Engineer: A tyrosine on one helix of our target, an Agathobacter phosphatase, lies against the middle helix of a 67-residue minibinder.

The target sequence is MQAMFIDVDGTLSSPCYKVNGKFQIGMSDVQWADYCSKHGEDTYEWCRPVMQVKEYAMKAKEKGTKLYVLTTSGTKIETAAKRRFLDRYYAGMFDDIYAVEHDDDKVRFILKKAAELGIEPSDCELVEDTYRILLQTVTEGIKSTHITTILTGGCER

The binder starts as GPKEVFNHYLSLLQGSSDLDFKSKMTKALLSFIVLVSNADSEAELDEIKEAFVERADEIVEEHEASQ

Co-folded model of the target and the binder:
Amino acid sequence: MQAMFIDVDGTLSSPCYKVNGKFQIGMSDVQWADYCSKHGEDTYEWCRPVMQVKEYAMKAKEKGTKLYVLTTSGTKIETAAKRRFLDRYYAGMFDDIYAVEHDDDKVRFILKKAAELGIEPSDCELVEDTYRILLQTVTEGIKSTHITTILTGGCER
Amino acid sequence: GPKEVFNHYLSLLQGSSDLDFKSKMTKALLSFIVLVSNADSEAELDEIKEAFVERADEIVEEHEASQ
């Protein structure tokens, strides 16, 4: 494995937010736009790193794999908030951080990056929580890892 | 307890072929594991369980309504 691309929401970051003093898991697109507008770069403040994903990526890095973030961001505020989250919990870990406009842009981005690196699609891995994206990458011969295969410890408590 | 709750909804995720349902449930299950592992008290654990079950049942209800 020569390159690993890793998603943010639902992969590196546990999507958790505080709304009116209470934890909320998940948001509609309307709620998300409003939440990002109100919280700015602090949008990910209540999100936490996913240690099993961090360990999985670090093991690959130790073997010489390049680590890239590949995320879908709808706004500059969202991208800035993700960078702040990554700097806080994953400092120094990634070789680069990439954002695309739409989920469907991810597979094309990986293929283009692989060609630029002079590597095959089979030398790339995508770590993701969104099944539709992983189906697209499987079709192109990219190693496709759903985060549930990494979370094999389950709930400890 | 949290382990039984997690395993129940994971079973629902694994038994479905609906990609939208599976992706939404994946995000909820991830947040549950992470929040539970970081919880400092039984009261906090109970709050996390309540928030997760509420969200997970909402995802199940939406899925059933779409069938």

Analyst: That is target Y131, touched by binder L19 and K22. Further along helix 2, binder L30 rests among target G10, S14, V50, I147 and L151, while helix 3 covers the target loop bearing F23 and I25. All structures and binding effects here are computed predictions, not measurements. Each variant is compared with the template, the best design so far.

Engineer: Does I33→S + R55→L gain or lose affinity?

Analyst: It is predicted to lose affinity. I33 in helix 2 grazes target L151 and G154, and R55 in helix 3 lies against target I25 and G26. The variant has no reliable pose, so neither mutation can be singled out.

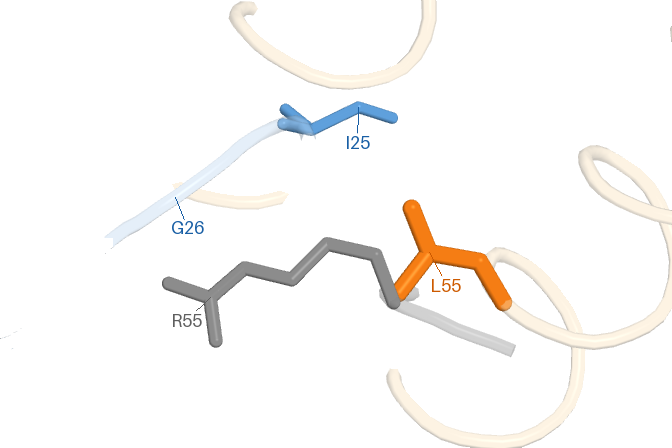
R55→L beside target I25 and G26, with the old side chain gray, the new one orange and target residues blue. The close-ups each come from a single predicted structure, whose polar contacts are dashed; the text goes by what most predictions agree on, which may be fewer bonds.

Engineer: Is P2→L + S37→E a neutral change?

Analyst: Yes, roughly neutral in the prediction. At the start of helix 1, leucine leans on target R157 as proline does. In helix 2, position 37 trades a faint touch on R157 for one on target Q52. The template stays.

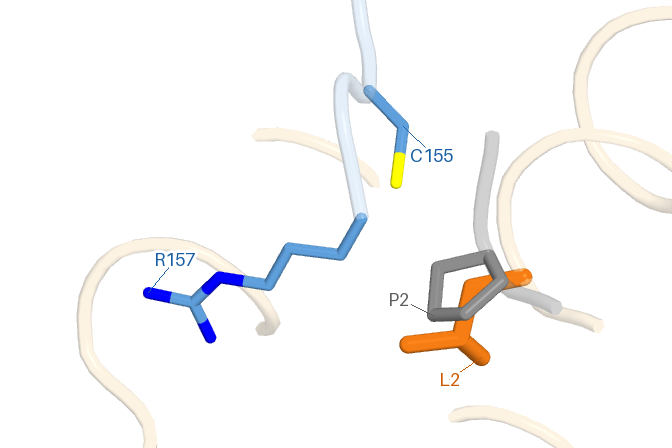
P2→L near target C155 and R157.

Engineer: Is the interaction likely to be reinforced by S37→D?

Analyst: No, it is likely left as is. Like serine, aspartate only brushes target R157, and the opposite charges form no salt bridge.

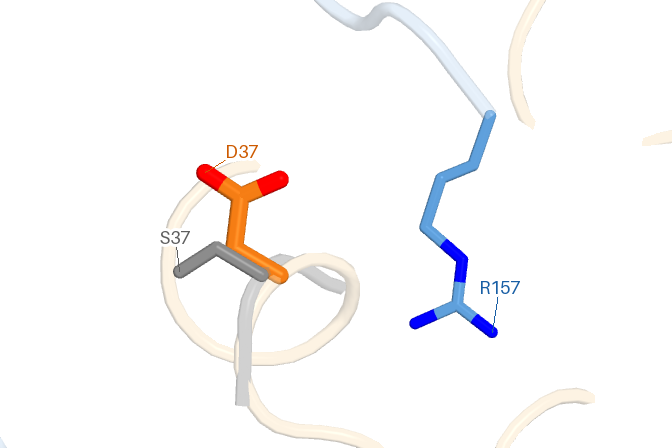
S37→D near target R157.

Engineer: Is binding lost with S31→G + V36→Q?

Analyst: No, predicted binding is preserved. In helix 2, glycine gives up the hydrogen bond from S31 to the target P15 backbone, and glutamine loses the packing and backbone hydrogen bond of V36 with target R157. These contacts seem dispensable, but the template stays.

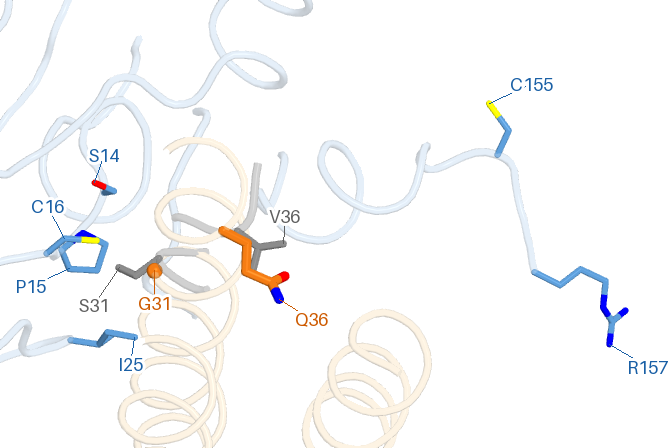
S31→G + V36→Q with target P15, C16, I25 and R157.

Engineer: Does L13→H favour or disfavour binding?

Analyst: It favours predicted binding and becomes the template. Leucine in helix 1 hardly reaches target Y131, whereas histidine hydrogen-bonds to it. A ring with polar nitrogens plausibly suits the tyrosine hydroxyl better than a hydrocarbon does.

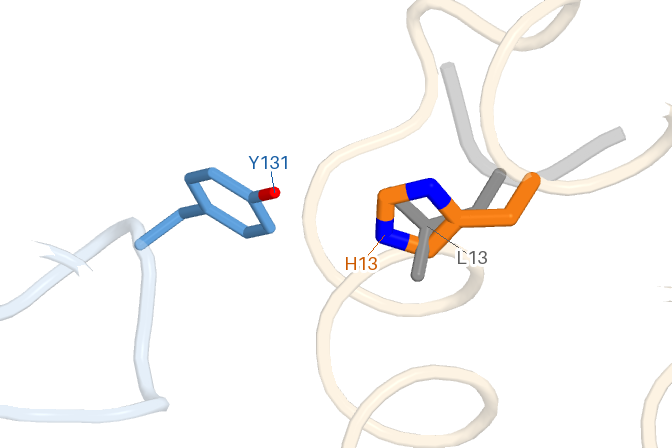
L13→H beside target Y131.

Engineer: What happens to affinity with L35→E + R55→K?

Analyst: Predicted affinity falls. L35 in helix 2 sits against target C16, which glutamate only skims, and lysine lets go of target I25 and G26. The salt bridge from binder K27 to target D129 also goes. A charge may fit poorly beside C16, but either mutation could be responsible.

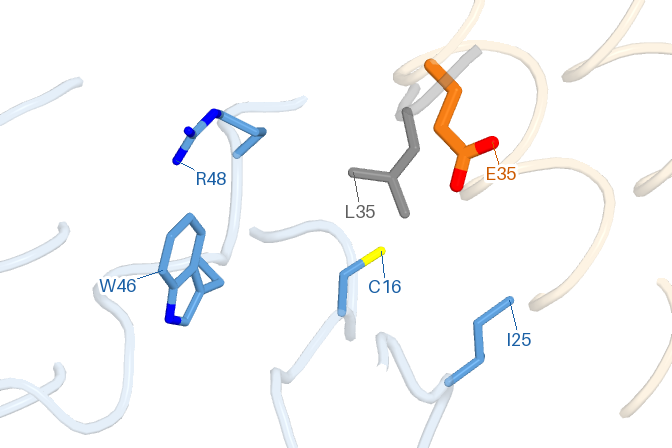
L35→E near target C16, I25, W46 and R48.

Engineer: Is L35→Y neutral for binding?

Analyst: No, it is predicted to be detrimental. Tyrosine keeps target C16, adds F23 and R48, and hydrogen-bonds to the target backbone at W46 and R48. These richer contacts don't explain the decline.

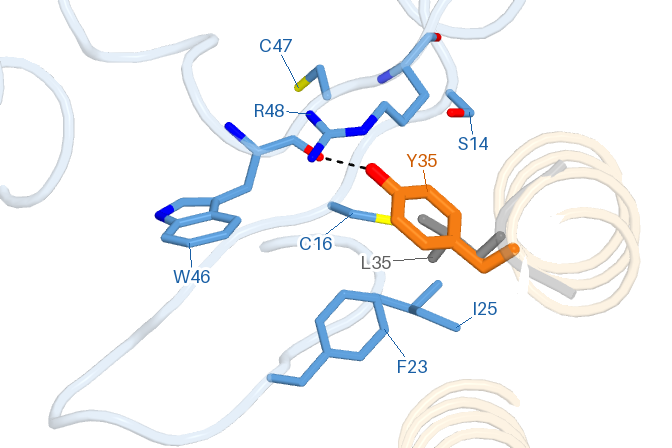
L35→Y among target C16, F23, W46 and R48.

Engineer: Would L30→Y + F52→M reinforce the interaction?

Analyst: No, it is likely undermined. Tyrosine leaves the leucine's place among target G10, V50 and L151 to lie on H146 and T148 and hydrogen-bond to Y131. In helix 3, methionine meets target I25 more closely than F52 does. Perhaps the ring is too big for the leucine's pocket, though the two effects aren't separated.

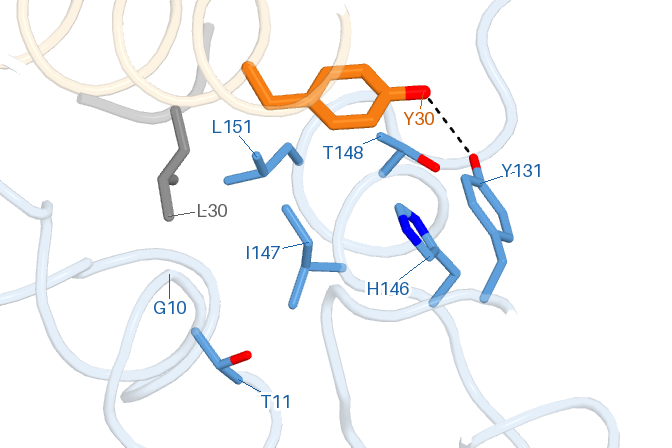
L30→Y with target G10, Y131, H146, T148 and L151.

Engineer: Does binding decline with K22→Y + L35→S?

Analyst: Yes, predicted binding declines sharply. In the template, binder K22 rests on target Y131 and L35 on target C16. With both replaced, no dependable pose emerges, so the individual effects are unknown.

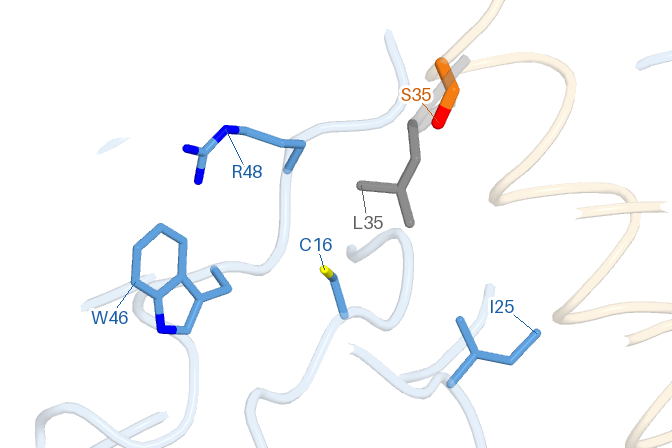
L35→S near target C16, I25, W46 and R48.

Engineer: Comment on whether H13→S + E64→L favours binding.

Analyst: It disfavours binding in the model. Serine loses the hydrogen bond to target Y131, probably being too short. Position 64, late in helix 3, has no lasting target contact either way, making H13→S the likelier cause.

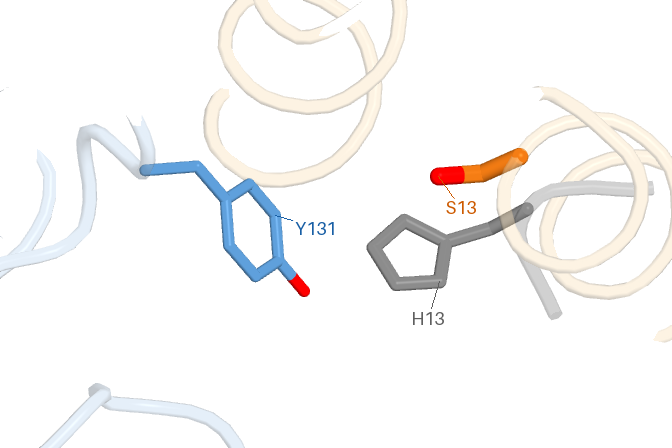
H13→S beside target Y131.

Engineer: Does E61→A gain or lose affinity?

Analyst: Neither; predicted affinity is about unchanged. Both side chains stay clear of the target at this helix 3 position, and the template stands.

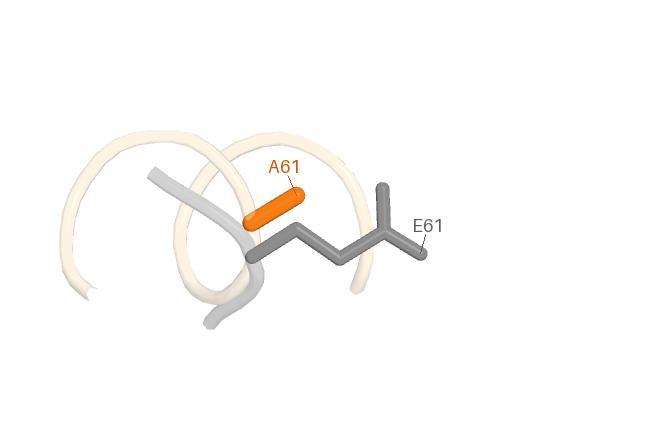
E61→A, with no target residue close enough to show.

Engineer: Is H13→S + E47→K a neutral change?

Analyst: No, it is predicted to be highly detrimental. The bond to target Y131 goes again, and lysine in helix 3 abandons the contact E47 makes with target F23. The drop exceeds that of the other H13→S variant, which implicates E47→K. The target's K18 and K22, on that same loop, may repel another positive charge.

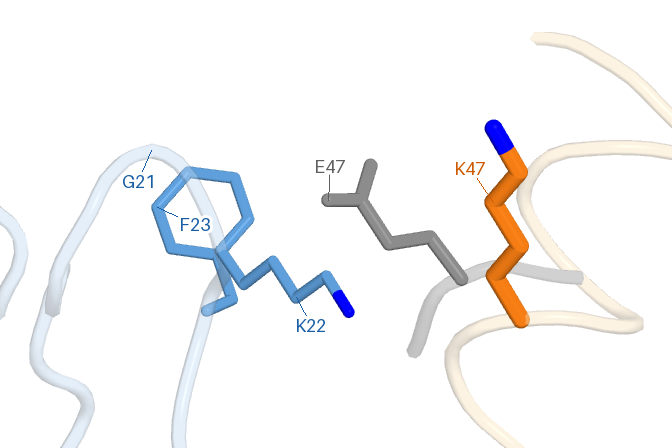
E47→K near target G21, K22 and F23.

Engineer: Is L19→F + K22→A likely to reinforce the interaction?

Analyst: No, it is likely undermined, and badly. Both helix 2 positions still touch target Y131, and phenylalanine adds target L135, so the contacts don't account for it. The lysine's length or charge may matter, or the new ring may sit awkwardly.

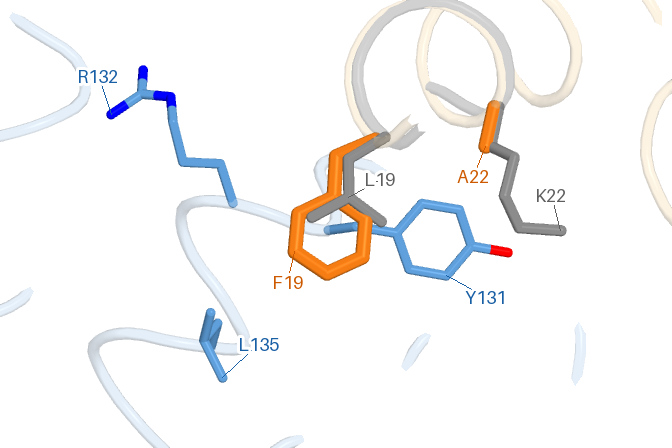
L19→F + K22→A with target Y131, R132 and L135.

Engineer: With H13 now present, is binding lost with S37→D?

Analyst: No, it is expected to be preserved. Serine has no stable target contact here, and aspartate merely grazes target R157. The template is unchanged.

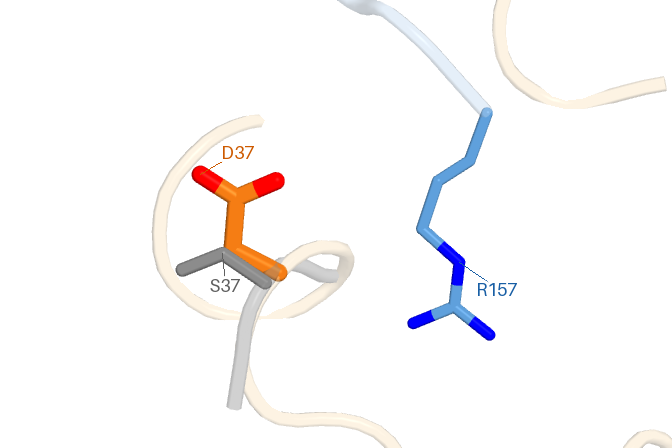
S37→D beside target R157.

Engineer: Does I33→V + L35→Y favour or disfavour binding?

Analyst: It strongly favours predicted binding, and both mutations enter the template. Valine settles on target L151 and G154, where isoleucine has no firm contact. Tyrosine extends from target C16 across F23, Q24 and I25, hydrogen-bonding to the backbone at Y17 and Q24. Binder H13 and T26 gain target T148, although the K27 bridge to target D129 is lost.

Since L35→Y alone lowers predicted binding on the same template, I33→V makes the difference. The smaller side chain may let the helix reseat so the tyrosine finds better partners. Valine's worth on its own is unknown.

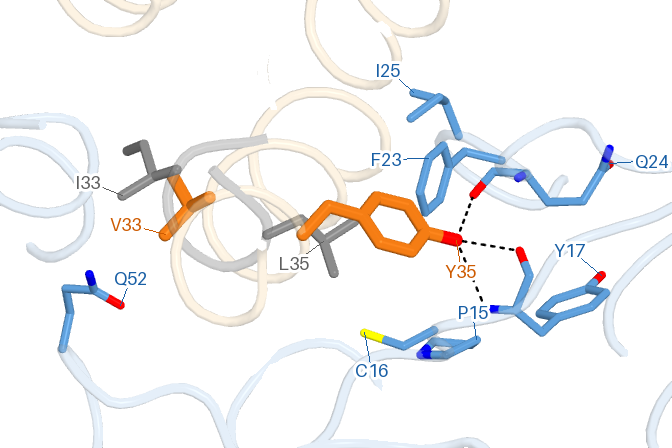
I33→V + L35→Y with target C16, Y17, F23, Q24 and I25.

Engineer: Tell me whether K27→P + L45→Y gains or loses affinity.

Analyst: Neither, by the prediction. Binder K27 now forms a salt bridge with target D29, which proline gives up, leaving light touches on target G26 and M27. In helix 3, tyrosine lies on target R157 as leucine does. The tolerance is surprising, since proline usually disrupts helices. The template stays.

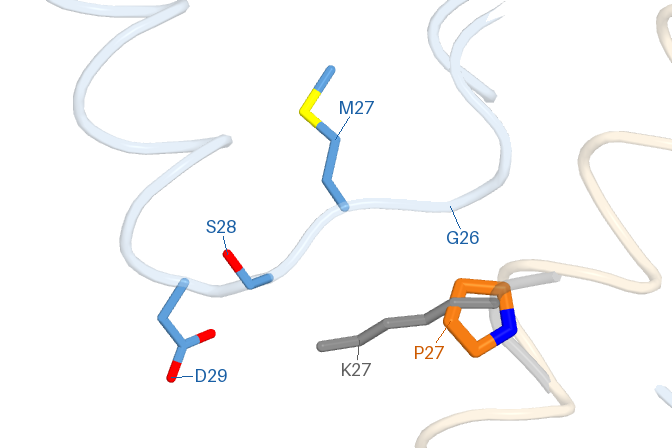
K27→P near target G26, M27, S28 and D29.

Engineer: Is S11→G neutral?

Analyst: No, it is strongly detrimental in the model. Neither residue holds a target contact, yet binder F6 loses target L151, and H13 and T26 lose target T148. Glycine may loosen helix 1 and so displace its neighbours.

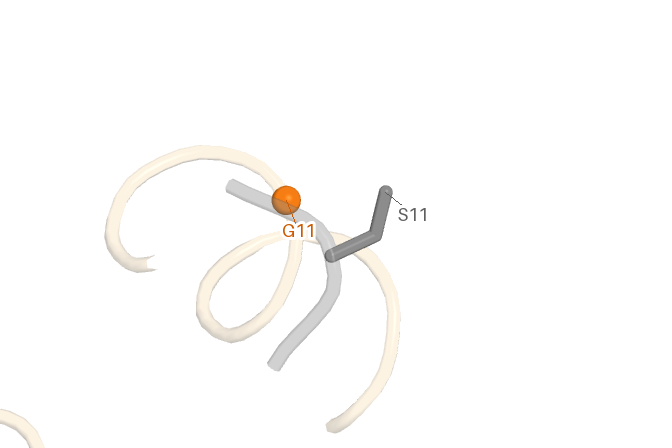
S11→G, with no target residue near enough to draw.

Engineer: Is the interaction likely to be reinforced by K22→Y + Y35→V?

Analyst: No, it is likely much weakened. Position 22 loses target Y131, and valine reaches only target P15 and C16, without the tyrosine's backbone hydrogen bonds. The pose shifts, and binder H13 also loses its bond to Y131. Both ends of helix 2 suffer, so the blame can't be divided.

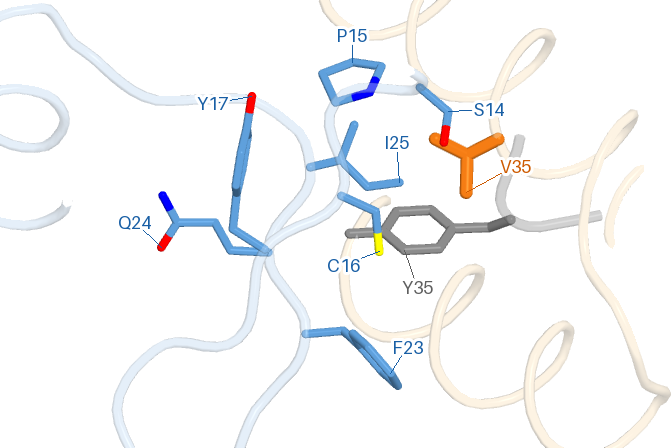
Y35→V with target P15, C16, Y17, F23, Q24 and I25.

Engineer: Is binding lost with S37→D + K49→E?

Analyst: No, binding is predicted to improve, and this becomes the template. Aspartate turns a slight touch on target Q52 into a hydrogen bond. Position 49 in helix 3 stays off the target, but binder E54 gains a salt bridge with target K22. Added negative charge may suit that lysine-bearing loop. S37→D alone is neutral on earlier templates, so the credit belongs to the pair.

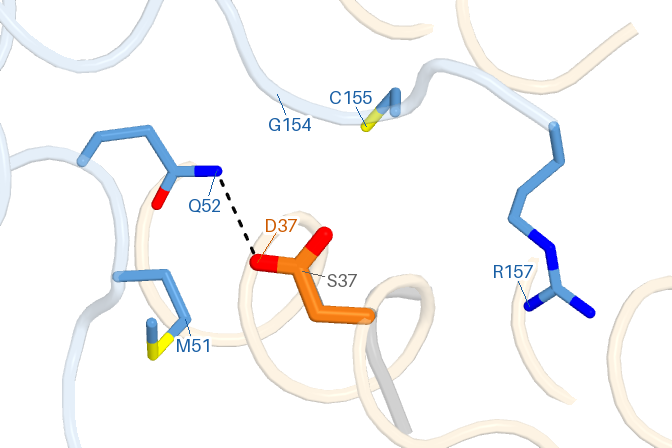
S37→D near target Q52, G154 and R157.

Engineer: Which design is best overall?

Analyst: That one, carrying L13→H + I33→V + L35→Y + S37→D + K49→E. It has a confidently modelled interface and is predicted to bind far better than the start.

Its sequence is GPKEVFNHYLSLHQGSSDLDFKSKMTKALLSFVVYVDNADSEAELDEIEEAFVERADEIVEEHEASQ

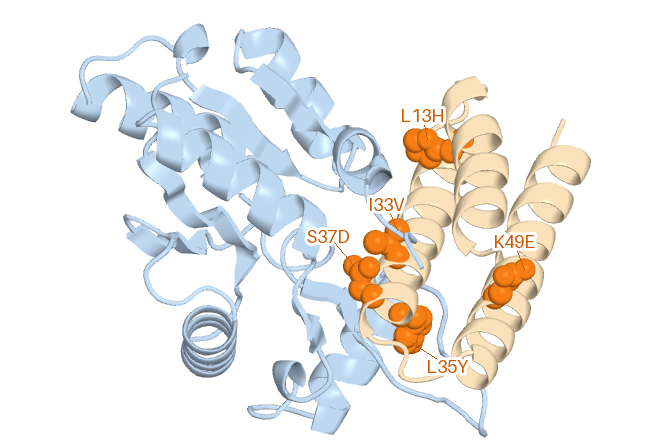
The final complex, with the target pale blue, the binder pale orange and side chains that differ from the start as orange spheres.

Engineer: What does this target want from a binder?

Analyst: Around target Y131, the predictions favour a hydrogen-bonding histidine at binder position 13, with L19 and K22 retained. In the centre, they favour leucine at 30 against target V50, I147 and L151. Tyrosine at 35 suits the target loop from C16 to I25 when paired with the compact valine at 33. Acidic residues suit the edges: binder D37 meets target Q52, and binder E47 and E54 meet target K18 and K22.

They disfavour glycine at binder position 11 and tyrosine at 35 while I33 remains. On evidence from paired mutations, they also argue against serine at 13, lysine at 47, tyrosine at 30, replacing K22 or R55, and small or acidic side chains at 35.